# Mutating an antibody Fv against a MoaD/ThiS family protein

The target is a MoaD/ThiS family protein from Ignisphaera aggregans.

Target sequence: MNCIAKIKFLGRFKADVGFSSIDISIQGRTPIKSLLKELRQSYKTLSEVIDEDGTPRYDIMILINGVDINVVENLDELYIEDSDEILLVPITHGGSI

Starting Fv, numbered sequentially along each chain: VH: EVQLQQSGGELAKPGASVKMSCKSSGYTFAFQATHWAKQAAGAGLEWIGYIIPLSGSTAYNAAFKGKATLAADKSSSTAYMAAAALTSEDSAVYYCARGKRSELAYWGQGTTLTVSS VL: DVLMTQAPLTLPVSLGDQASISCRSSQALLNSNGNSLLEWYLQKPGQSPALLIYKASNRASGVPDRFSGSGSGTDFTLKISRVEAEDLGVYYCFQNFFNPRTFGGGTKLEIK

Structure prediction before any mutation:
Amino acid sequence: MNCIAKIKFLGRFKADVGFSSIDISIQGRTPIKSLLKELRQSYKTLSEVIDEDGTPRYDIMILINGVDINVVENLDELYIEDSDEILLVPITHGGSI
Amino acid sequence: EVQLQQSGGELAKPGASVKMSCKSSGYTFAFQATHWAKQAAGAGLEWIGYIIPLSGSTAYNAAFKGKATLAADKSSSTAYMAAAALTSEDSAVYYCARGKRSELAYWGQGTTLTVSS
Amino acid sequence: DVLMTQAPLTLPVSLGDQASISCRSSQALLNSNGNSLLEWYLQKPGQSPALLIYKASNRASGVPDRFSGSGSGTDFTLKISRVEAEDLGVYYCFQNFFNPRTFGGGTKLEIK
Repeated sequence: MNCIAKIKFLGRFKADVGFSSIDISIQGRTPIKSLLKELRQSYKTLSEVIDEDGTPRYDIMILINGVDINVVENLDELYIEDSDEILLVPITHGGSI
Repeated sequence: EVQLQQSGGELAKPGASVKMSCKSSGYTFAFQATHWAKQAAGAGLEWIGYIIPLSGSTAYNAAFKGKATLAADKSSSTAYMAAAALTSEDSAVYYCARGKRSELAYWGQGTTLTVSS
Repeated sequence: DVLMTQAPLTLPVSLGDQASISCRSSQALLNSNGNSLLEWYLQKPGQSPALLIYKASNRASGVPDRFSGSGSGTDFTLKISRVEAEDLGVYYCFQNFFNPRTFGGGTKLEIK
């Protein structure tokens, strides 16, 4: 089946990217790091919060269906599937601006 | 706004192969499937298949399995369709189309392939 | 494969007439959200196909409101409330849910 997942952008990411959400075509499973690498490549402002290999930095929270991906020990084995919602949330540590 | 620019028309001999391209403007090429369709002269639209550039995943109409090969180059935002072992039955206009979401909101201008009989 | 059957194959009209085109799928096109993934395209003479309707009933951007889509599951209808000269061409339904994706055979809207 051709499947659709959705990326949602909150806070400053919404303004930075210019969309509140993007739909993604998927077939079967897609590694989350592949998606994050492509987002970084497609949107300059996301290069500040996503490393070249698709690893998120500490100043971004990424939720798949409401679950923070940081609870996963091996990000390389984390996938997105049909109807998944991926939420990108900017975060600030230590109250800095 | 996405625009799809297809490569120029092709004239081929039977038994040859061709490779046609579909260049997408804009910044969402990797995230959406690029579909391909065939329309022979006086005929309806026939779905060939798609490729999802992000994953490399493809799907094909069984009638085109082994005939058509779909590829994508994310760095140039370009999709490709190769067709092999050409016959006069392959003479047609070939369209690429791309979704805004899943629906095919963006269409190329078509590439005419003529295979001499 | 999902068979998409359109009727009629040719629809002669006078300008200003209402037109109605049917499309039937051999399988239900409902996704888990209740949306029927059925699209309508118009191919005007000498042009590429253009999206008119998606999810059975949603008009694409720039499509006049004289076009309306209806139906769910297996039976779908495209209506044109008052046909204009620019509406002439071949209409295709397309199911975008199952692989392989499939087009209907087309309906040619032409002047009597």

All complexes described here are computer models, and the binding outcomes are predictions drawn from them.

## Trial 1. VH Arg101Ser

Swapping in VH Arg101Ser is predicted to leave the Fv a far stronger binder. The starting design has no reliable docking position, whereas Ser101, in CDR-H3, packs against target Asp23 and hydrogen-bonds to it. Arginine could in principle pair with aspartate, but a short polar side chain probably fits this strand better. The variant becomes the reference, the best design so far, on which further mutations are made.

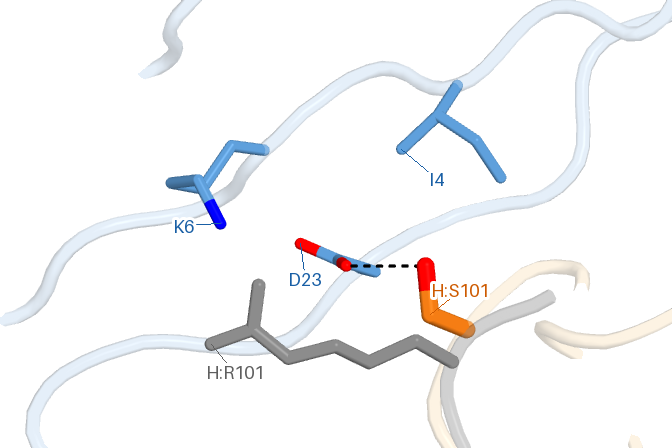
VH Arg101Ser near target Ile4, Lys6 and Asp23, with the old side chain gray, the new one orange and target residues blue. These views use one predicted model apiece and draw its polar contacts as dashes; the discussion ignores those that don't recur across predictions.

## Trial 2. VH Ile52His

The VH Ile52His variant is expected to bind less tightly than the reference. In CDR-H2, Ile52 packs against target Ser25 and Ile26. Histidine keeps no stable contact, and the Fv docks differently, suggesting that a flat, polar ring substitutes poorly for a branched hydrocarbon. Ile52 stays.

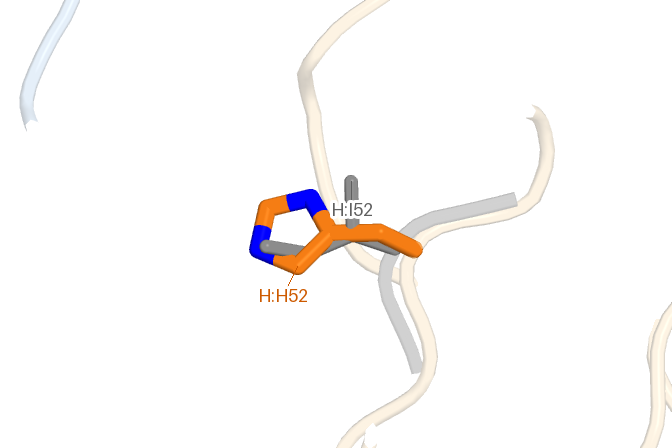
VH Ile52His, with the earlier binder superimposed on the new pose.

## Trial 3. VH Tyr50Ala and VL Asn96His

Together, VH Tyr50Ala and VL Asn96His make the Fv a far looser binder in the prediction. Tyr50, in CDR-H2, packs against and hydrogen-bonds to target Gln27; alanine does neither. In CDR-L3, His96 turns a glancing contact with target Asn2 into a backbone hydrogen bond.

Elsewhere, VH Phe31 leaves target Ile22, and the hydrogen bonds from VH Gln32 and Thr58 to target Ser25 and Gln27, respectively, disappear. Losing the tyrosine is a plausible cause, but the two mutations cannot be separated. Both are dropped.

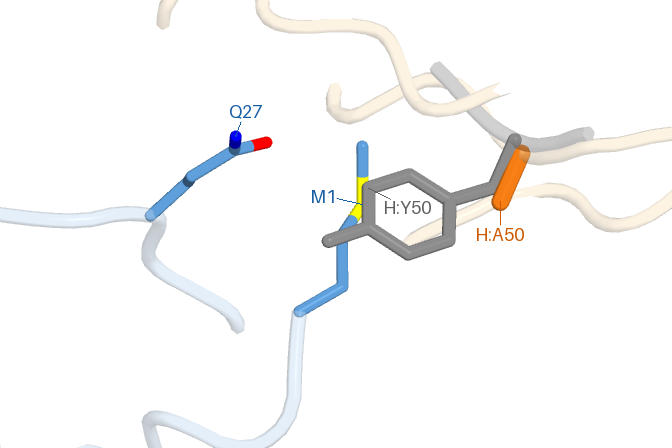
VH Tyr50Ala, with target Met1 and Gln27.

## Trial 4. VH Lys100Leu

For predicted binding, VH Lys100Leu is beneficial. Both side chains at this CDR-H3 position only graze target Asp23, so the lysine has no salt bridge to lose. Elsewhere, VH Thr28 gains packing against target Ile22. Leucine may help settle the loops, although its own contacts do not explain the gain. This variant becomes the reference.

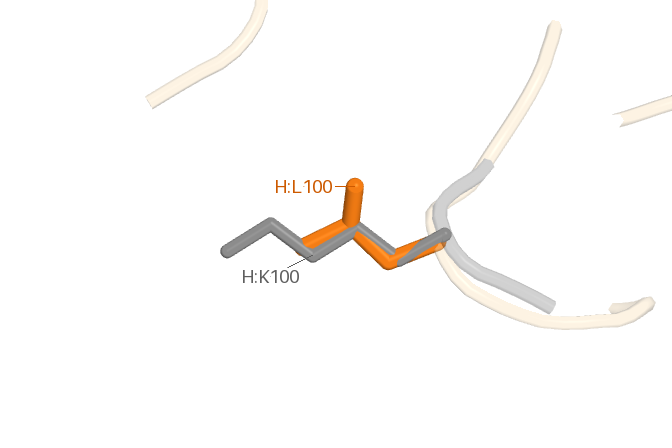
The site of VH Lys100Leu.

## Trial 5. VH Ser102Gly

The takeaway for VH Ser102Gly is that predicted binding deteriorates. Ser102 packs against target Ile4, a strand residue that glycine only brushes. Removing the side chain may both reduce surface contact and make CDR-H3 more flexible. Ser102 is retained.

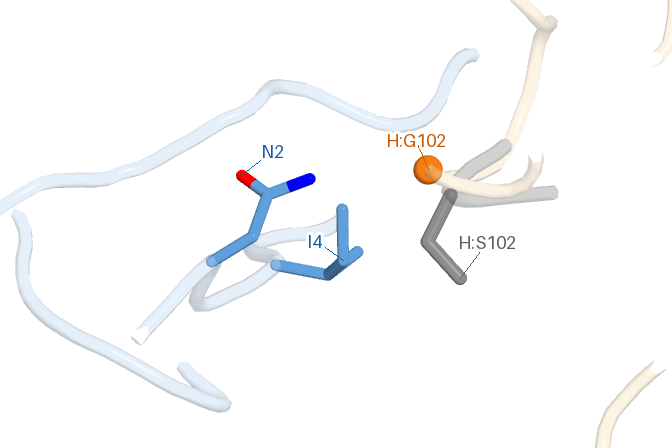
VH Ser102Gly, with target Asn2 and Ile4.

## Trial 6. VL Phe98Tyr

Taken alone, the VL Phe98Tyr variant may well bind as tightly as the reference, according to the model. Neither ring makes lasting contact with the target from CDR-L3, so the added hydroxyl finds no partner there. VH Thr28 loses its packing on target Ile22 without evident cost, which argues against that contact explaining trial 4. The reference is unchanged.

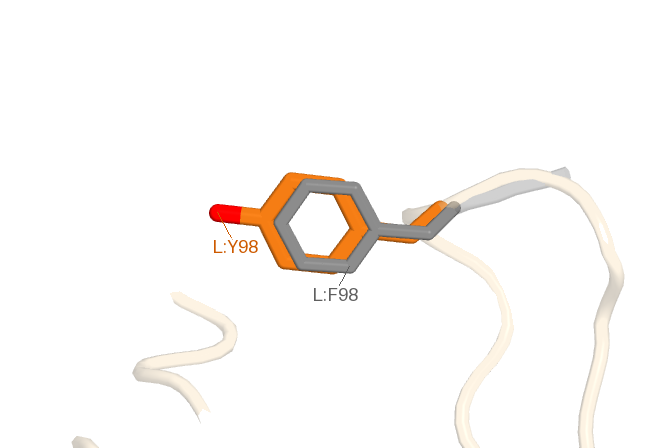
The site of VL Phe98Tyr.

## Trial 7. VH Ile52Arg

Introducing VH Ile52Arg is predicted to leave the Fv a far weaker binder. The packing on target Ser25 and Ile26 is lost. In a different pose, arginine packs against target Glu81 and forms salt bridges with it and with target Asp84. These charge pairs apparently cannot compensate for giving up the original fit, and Ile52 stays.

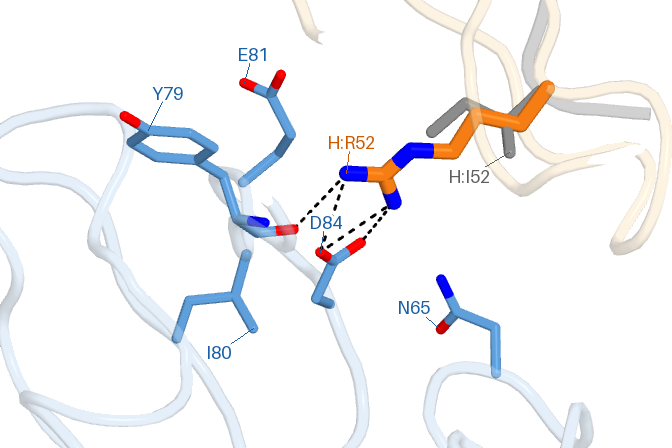
VH Ile52Arg near target Tyr79, Glu81 and Asp84, with the earlier binder superimposed on the new pose.

## Trial 8. VL Phe97Leu

By prediction, the VL Phe97Leu variant should bind about as well as the reference. Either hydrophobic side chain packs against target Met1 from CDR-L3, so an aromatic ring seems unnecessary. VL Phe98 gains packing on that methionine, and VL Ser32 gains hydrogen bonds to target Met1 and Asn2, while VH Ser102 stops packing on target Ile4. The rearrangement brings no net advantage and is not adopted.

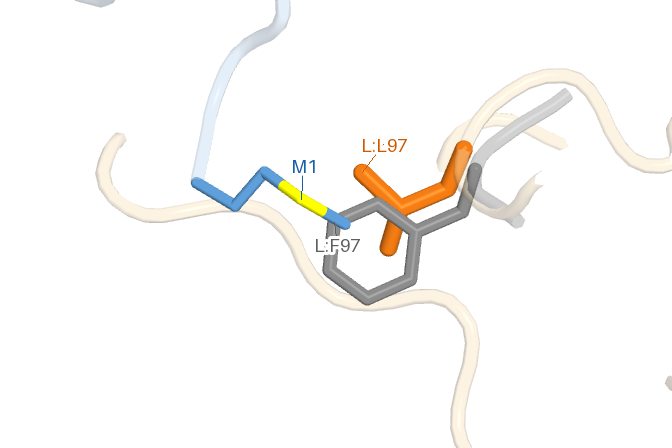
VL Phe97Leu beside target Met1.

## Trial 9. VH Thr58Asp

VH Thr58Asp likely makes modeled binding neither tighter nor looser. This CDR-H2 residue hydrogen-bonds to target Gln27 through its backbone, which aspartate supplies just as threonine does. The reference keeps Thr58.

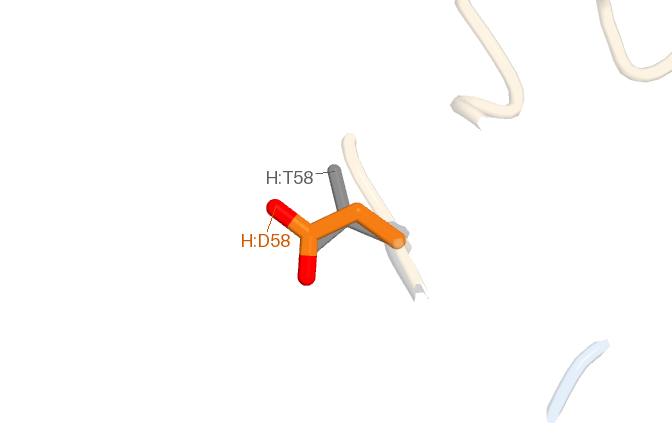
The site of VH Thr58Asp.

## Trial 10. VH Phe31Met and VH Ala59His

For predicted binding, the combination of VH Phe31Met and VH Ala59His is very harmful. Phe31, in CDR-H1, packs between strand residue Ile24 and helix residues Leu35, Glu38 and Leu39 of the target. Methionine loses the Glu38 contact but keeps the others, along with a backbone-to-backbone hydrogen bond to target Ser25. In CDR-H2, both Ala59 and His59 only skim target Gln27.

A flexible chain may fill this largely hydrophobic site less well than a rigid ring, but the histidine could also be responsible. Neither mutation is kept.

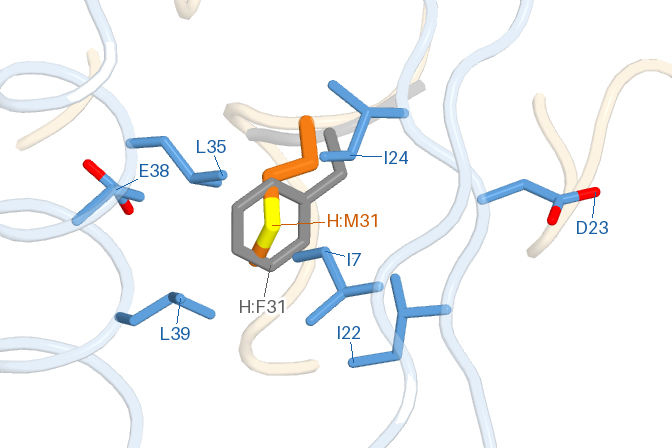
VH Phe31Met among target residues including Ile24, Leu35, Glu38 and Leu39.

## Trial 11. VH Leu54Arg

With VH Leu54Arg, predicted binding deteriorates sharply. Leu54, in CDR-H2, packs against target Thr30 and helix residues Ser34, Leu35 and Glu38. With arginine, the model finds no dependable complex. Despite the nearby glutamate, this surface appears to suit a compact nonpolar group better than a long, charged one. Leu54 remains.

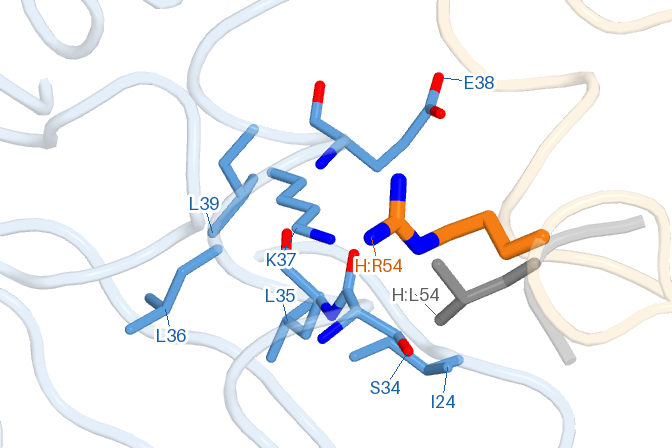
VH Leu54Arg superimposed on the earlier pose, near target Ser34, Leu35, Lys37 and Glu38.

## Trial 12. VL Asn31Asp

On its own, the VL Asn31Asp variant is predicted to bind about as tightly as the reference. Asn31, in CDR-L1, hydrogen-bonds to target Asn2, while aspartate makes no persistent contact. A bond at the target's N-terminus may be worth little because water can replace it. The mutation is not carried forward.

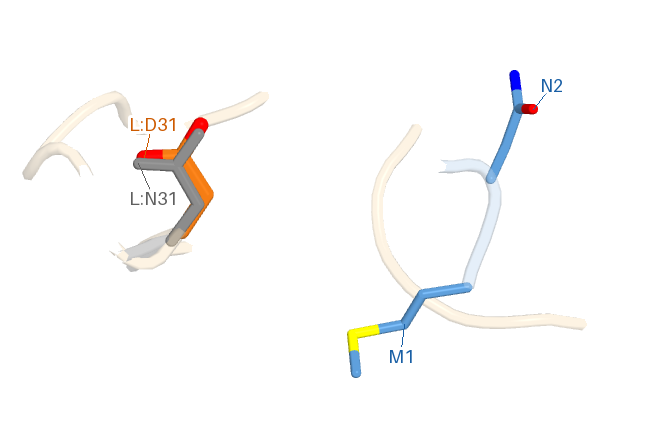
VL Asn31Asp, with target Met1 and Asn2.

## Trial 13. VH Ala30Pro and VH Ala105Ser

Swapping in VH Ala30Pro and VH Ala105Ser is predicted to give a stronger binder. Pro30, in CDR-H1, packs against target Glu38 as alanine does. Position 105, in CDR-H3, has no stable target contact with either side chain, and VH Phe31 loses its packing on target Ile24.

The contacts therefore do not account for the gain. Proline may hold the loop in a favorable shape, but neither mutation is tested alone. Both enter the new reference.

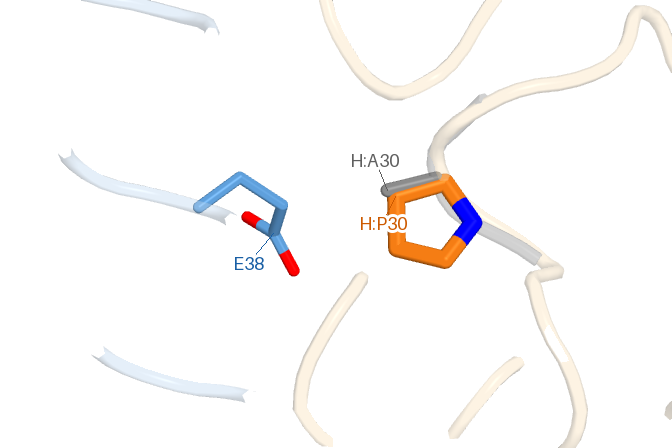
VH Ala30Pro beside target Glu38.

## Trial 14. VH Ile52Leu

The VH Ile52Leu variant is expected to bind far less tightly than the reference. Isoleucine packs on target Ser25 and Ile26, but its isomer leucine yields no reliable pose. Hydrophobicity alone thus seems insufficient. Histidine, arginine and leucine all lack isoleucine's branch at the β-carbon, a shape this site may require. Ile52 is kept.

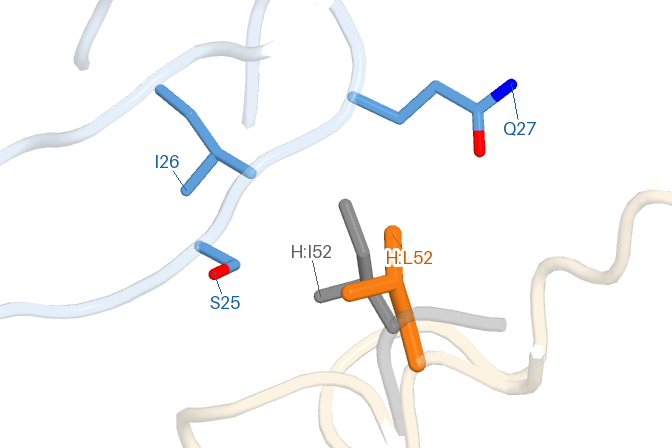
VH Ile52Leu, with target Ser25, Ile26 and Gln27.

## Trial 15. VH Thr58Leu

Relative to the reference, VH Thr58Leu likely leaves computed binding neither tighter nor looser. The backbone hydrogen bond to target Gln27 persists. Polar, acidic and hydrophobic residues perform alike here, suggesting that the side chain contributes little. Thr58 stays.

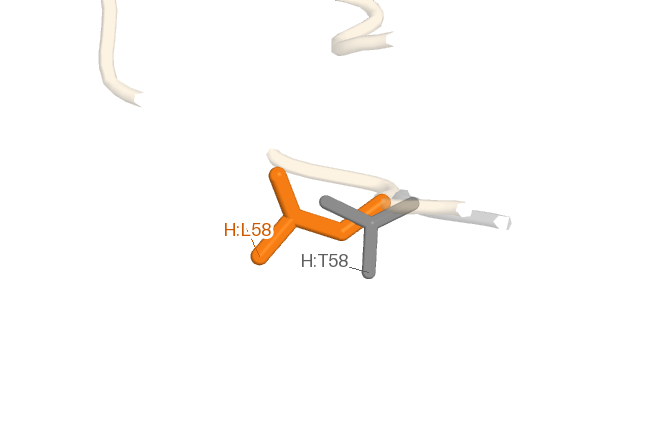
The site of VH Thr58Leu.

## Trial 16. VH Pro30Thr

For predicted binding, VH Pro30Thr is strongly detrimental. Threonine keeps the packing on target Glu38 and adds a hydrogen bond to it. VH Phe31 regains target Ile24, while VH Thr28 loses target Ile22. Such a large decline despite an extra hydrogen bond is consistent with proline acting through loop shape, though it does not settle which mutation helps in trial 13. Pro30 is retained.

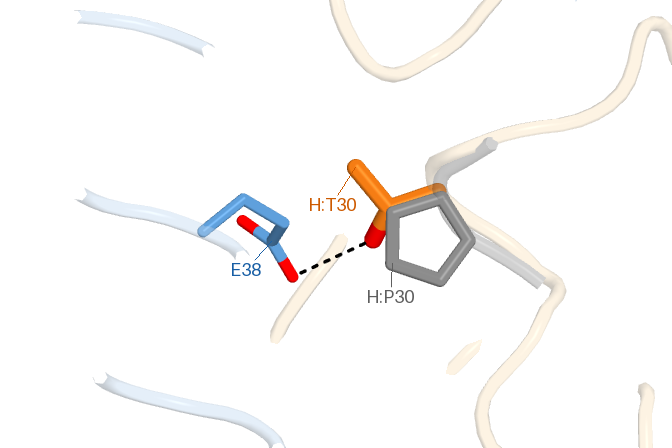
VH Pro30Thr beside target Glu38.

## The final design and what the target favors

The best design comes from trial 13 and carries VH Ala30Pro, Lys100Leu, Arg101Ser and Ala105Ser. It has a confidently modeled interface and is predicted to bind far better than the starting Fv.

Final sequence: VH: EVQLQQSGGELAKPGASVKMSCKSSGYTFPFQATHWAKQAAGAGLEWIGYIIPLSGSTAYNAAFKGKATLAADKSSSTAYMAAAALTSEDSAVYYCARGLSSELSYWGQGTTLTVSS VL: DVLMTQAPLTLPVSLGDQASISCRSSQALLNSNGNSLLEWYLQKPGQSPALLIYKASNRASGVPDRFSGSGSGTDFTLKISRVEAEDLGVYYCFQNFFNPRTFGGGTKLEIK

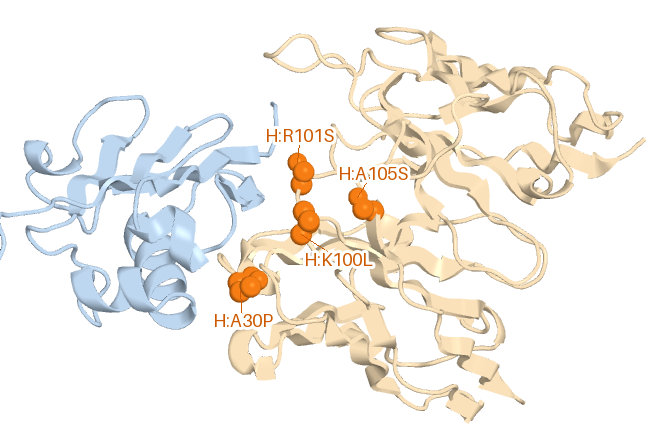
The final complex, with the target pale blue, the binder pale orange and side chains that differ from the start shown as orange spheres.

The predictions favor an interface carried mainly by VH. Against the target's helix, they favor Pro30, a compact hydrophobe such as Leu54, and probably an aromatic ring at position 31, reaching target Ile22, Leu35, Glu38 and Leu39. VH Lys74, in the framework, adds a salt bridge to target Glu38, though its value is untested.

Along target residues 23 to 27, the models favor a small hydrogen-bonding side chain at VH 101, isoleucine specifically at VH 52, and probably tyrosine at VH 50, with backbone hydrogen bonds from VH 31, 33 and 58. In CDR-H3, leucine is preferred to lysine at 100, and serine to glycine at 102. VH 58 and VL 31, 97 and 98 tolerate the substitutions tried, without gain.

The predictions argue against arginine at VH 52, 54 or 101, and against trading a well-fitting side chain for an extra hydrogen bond or salt bridge.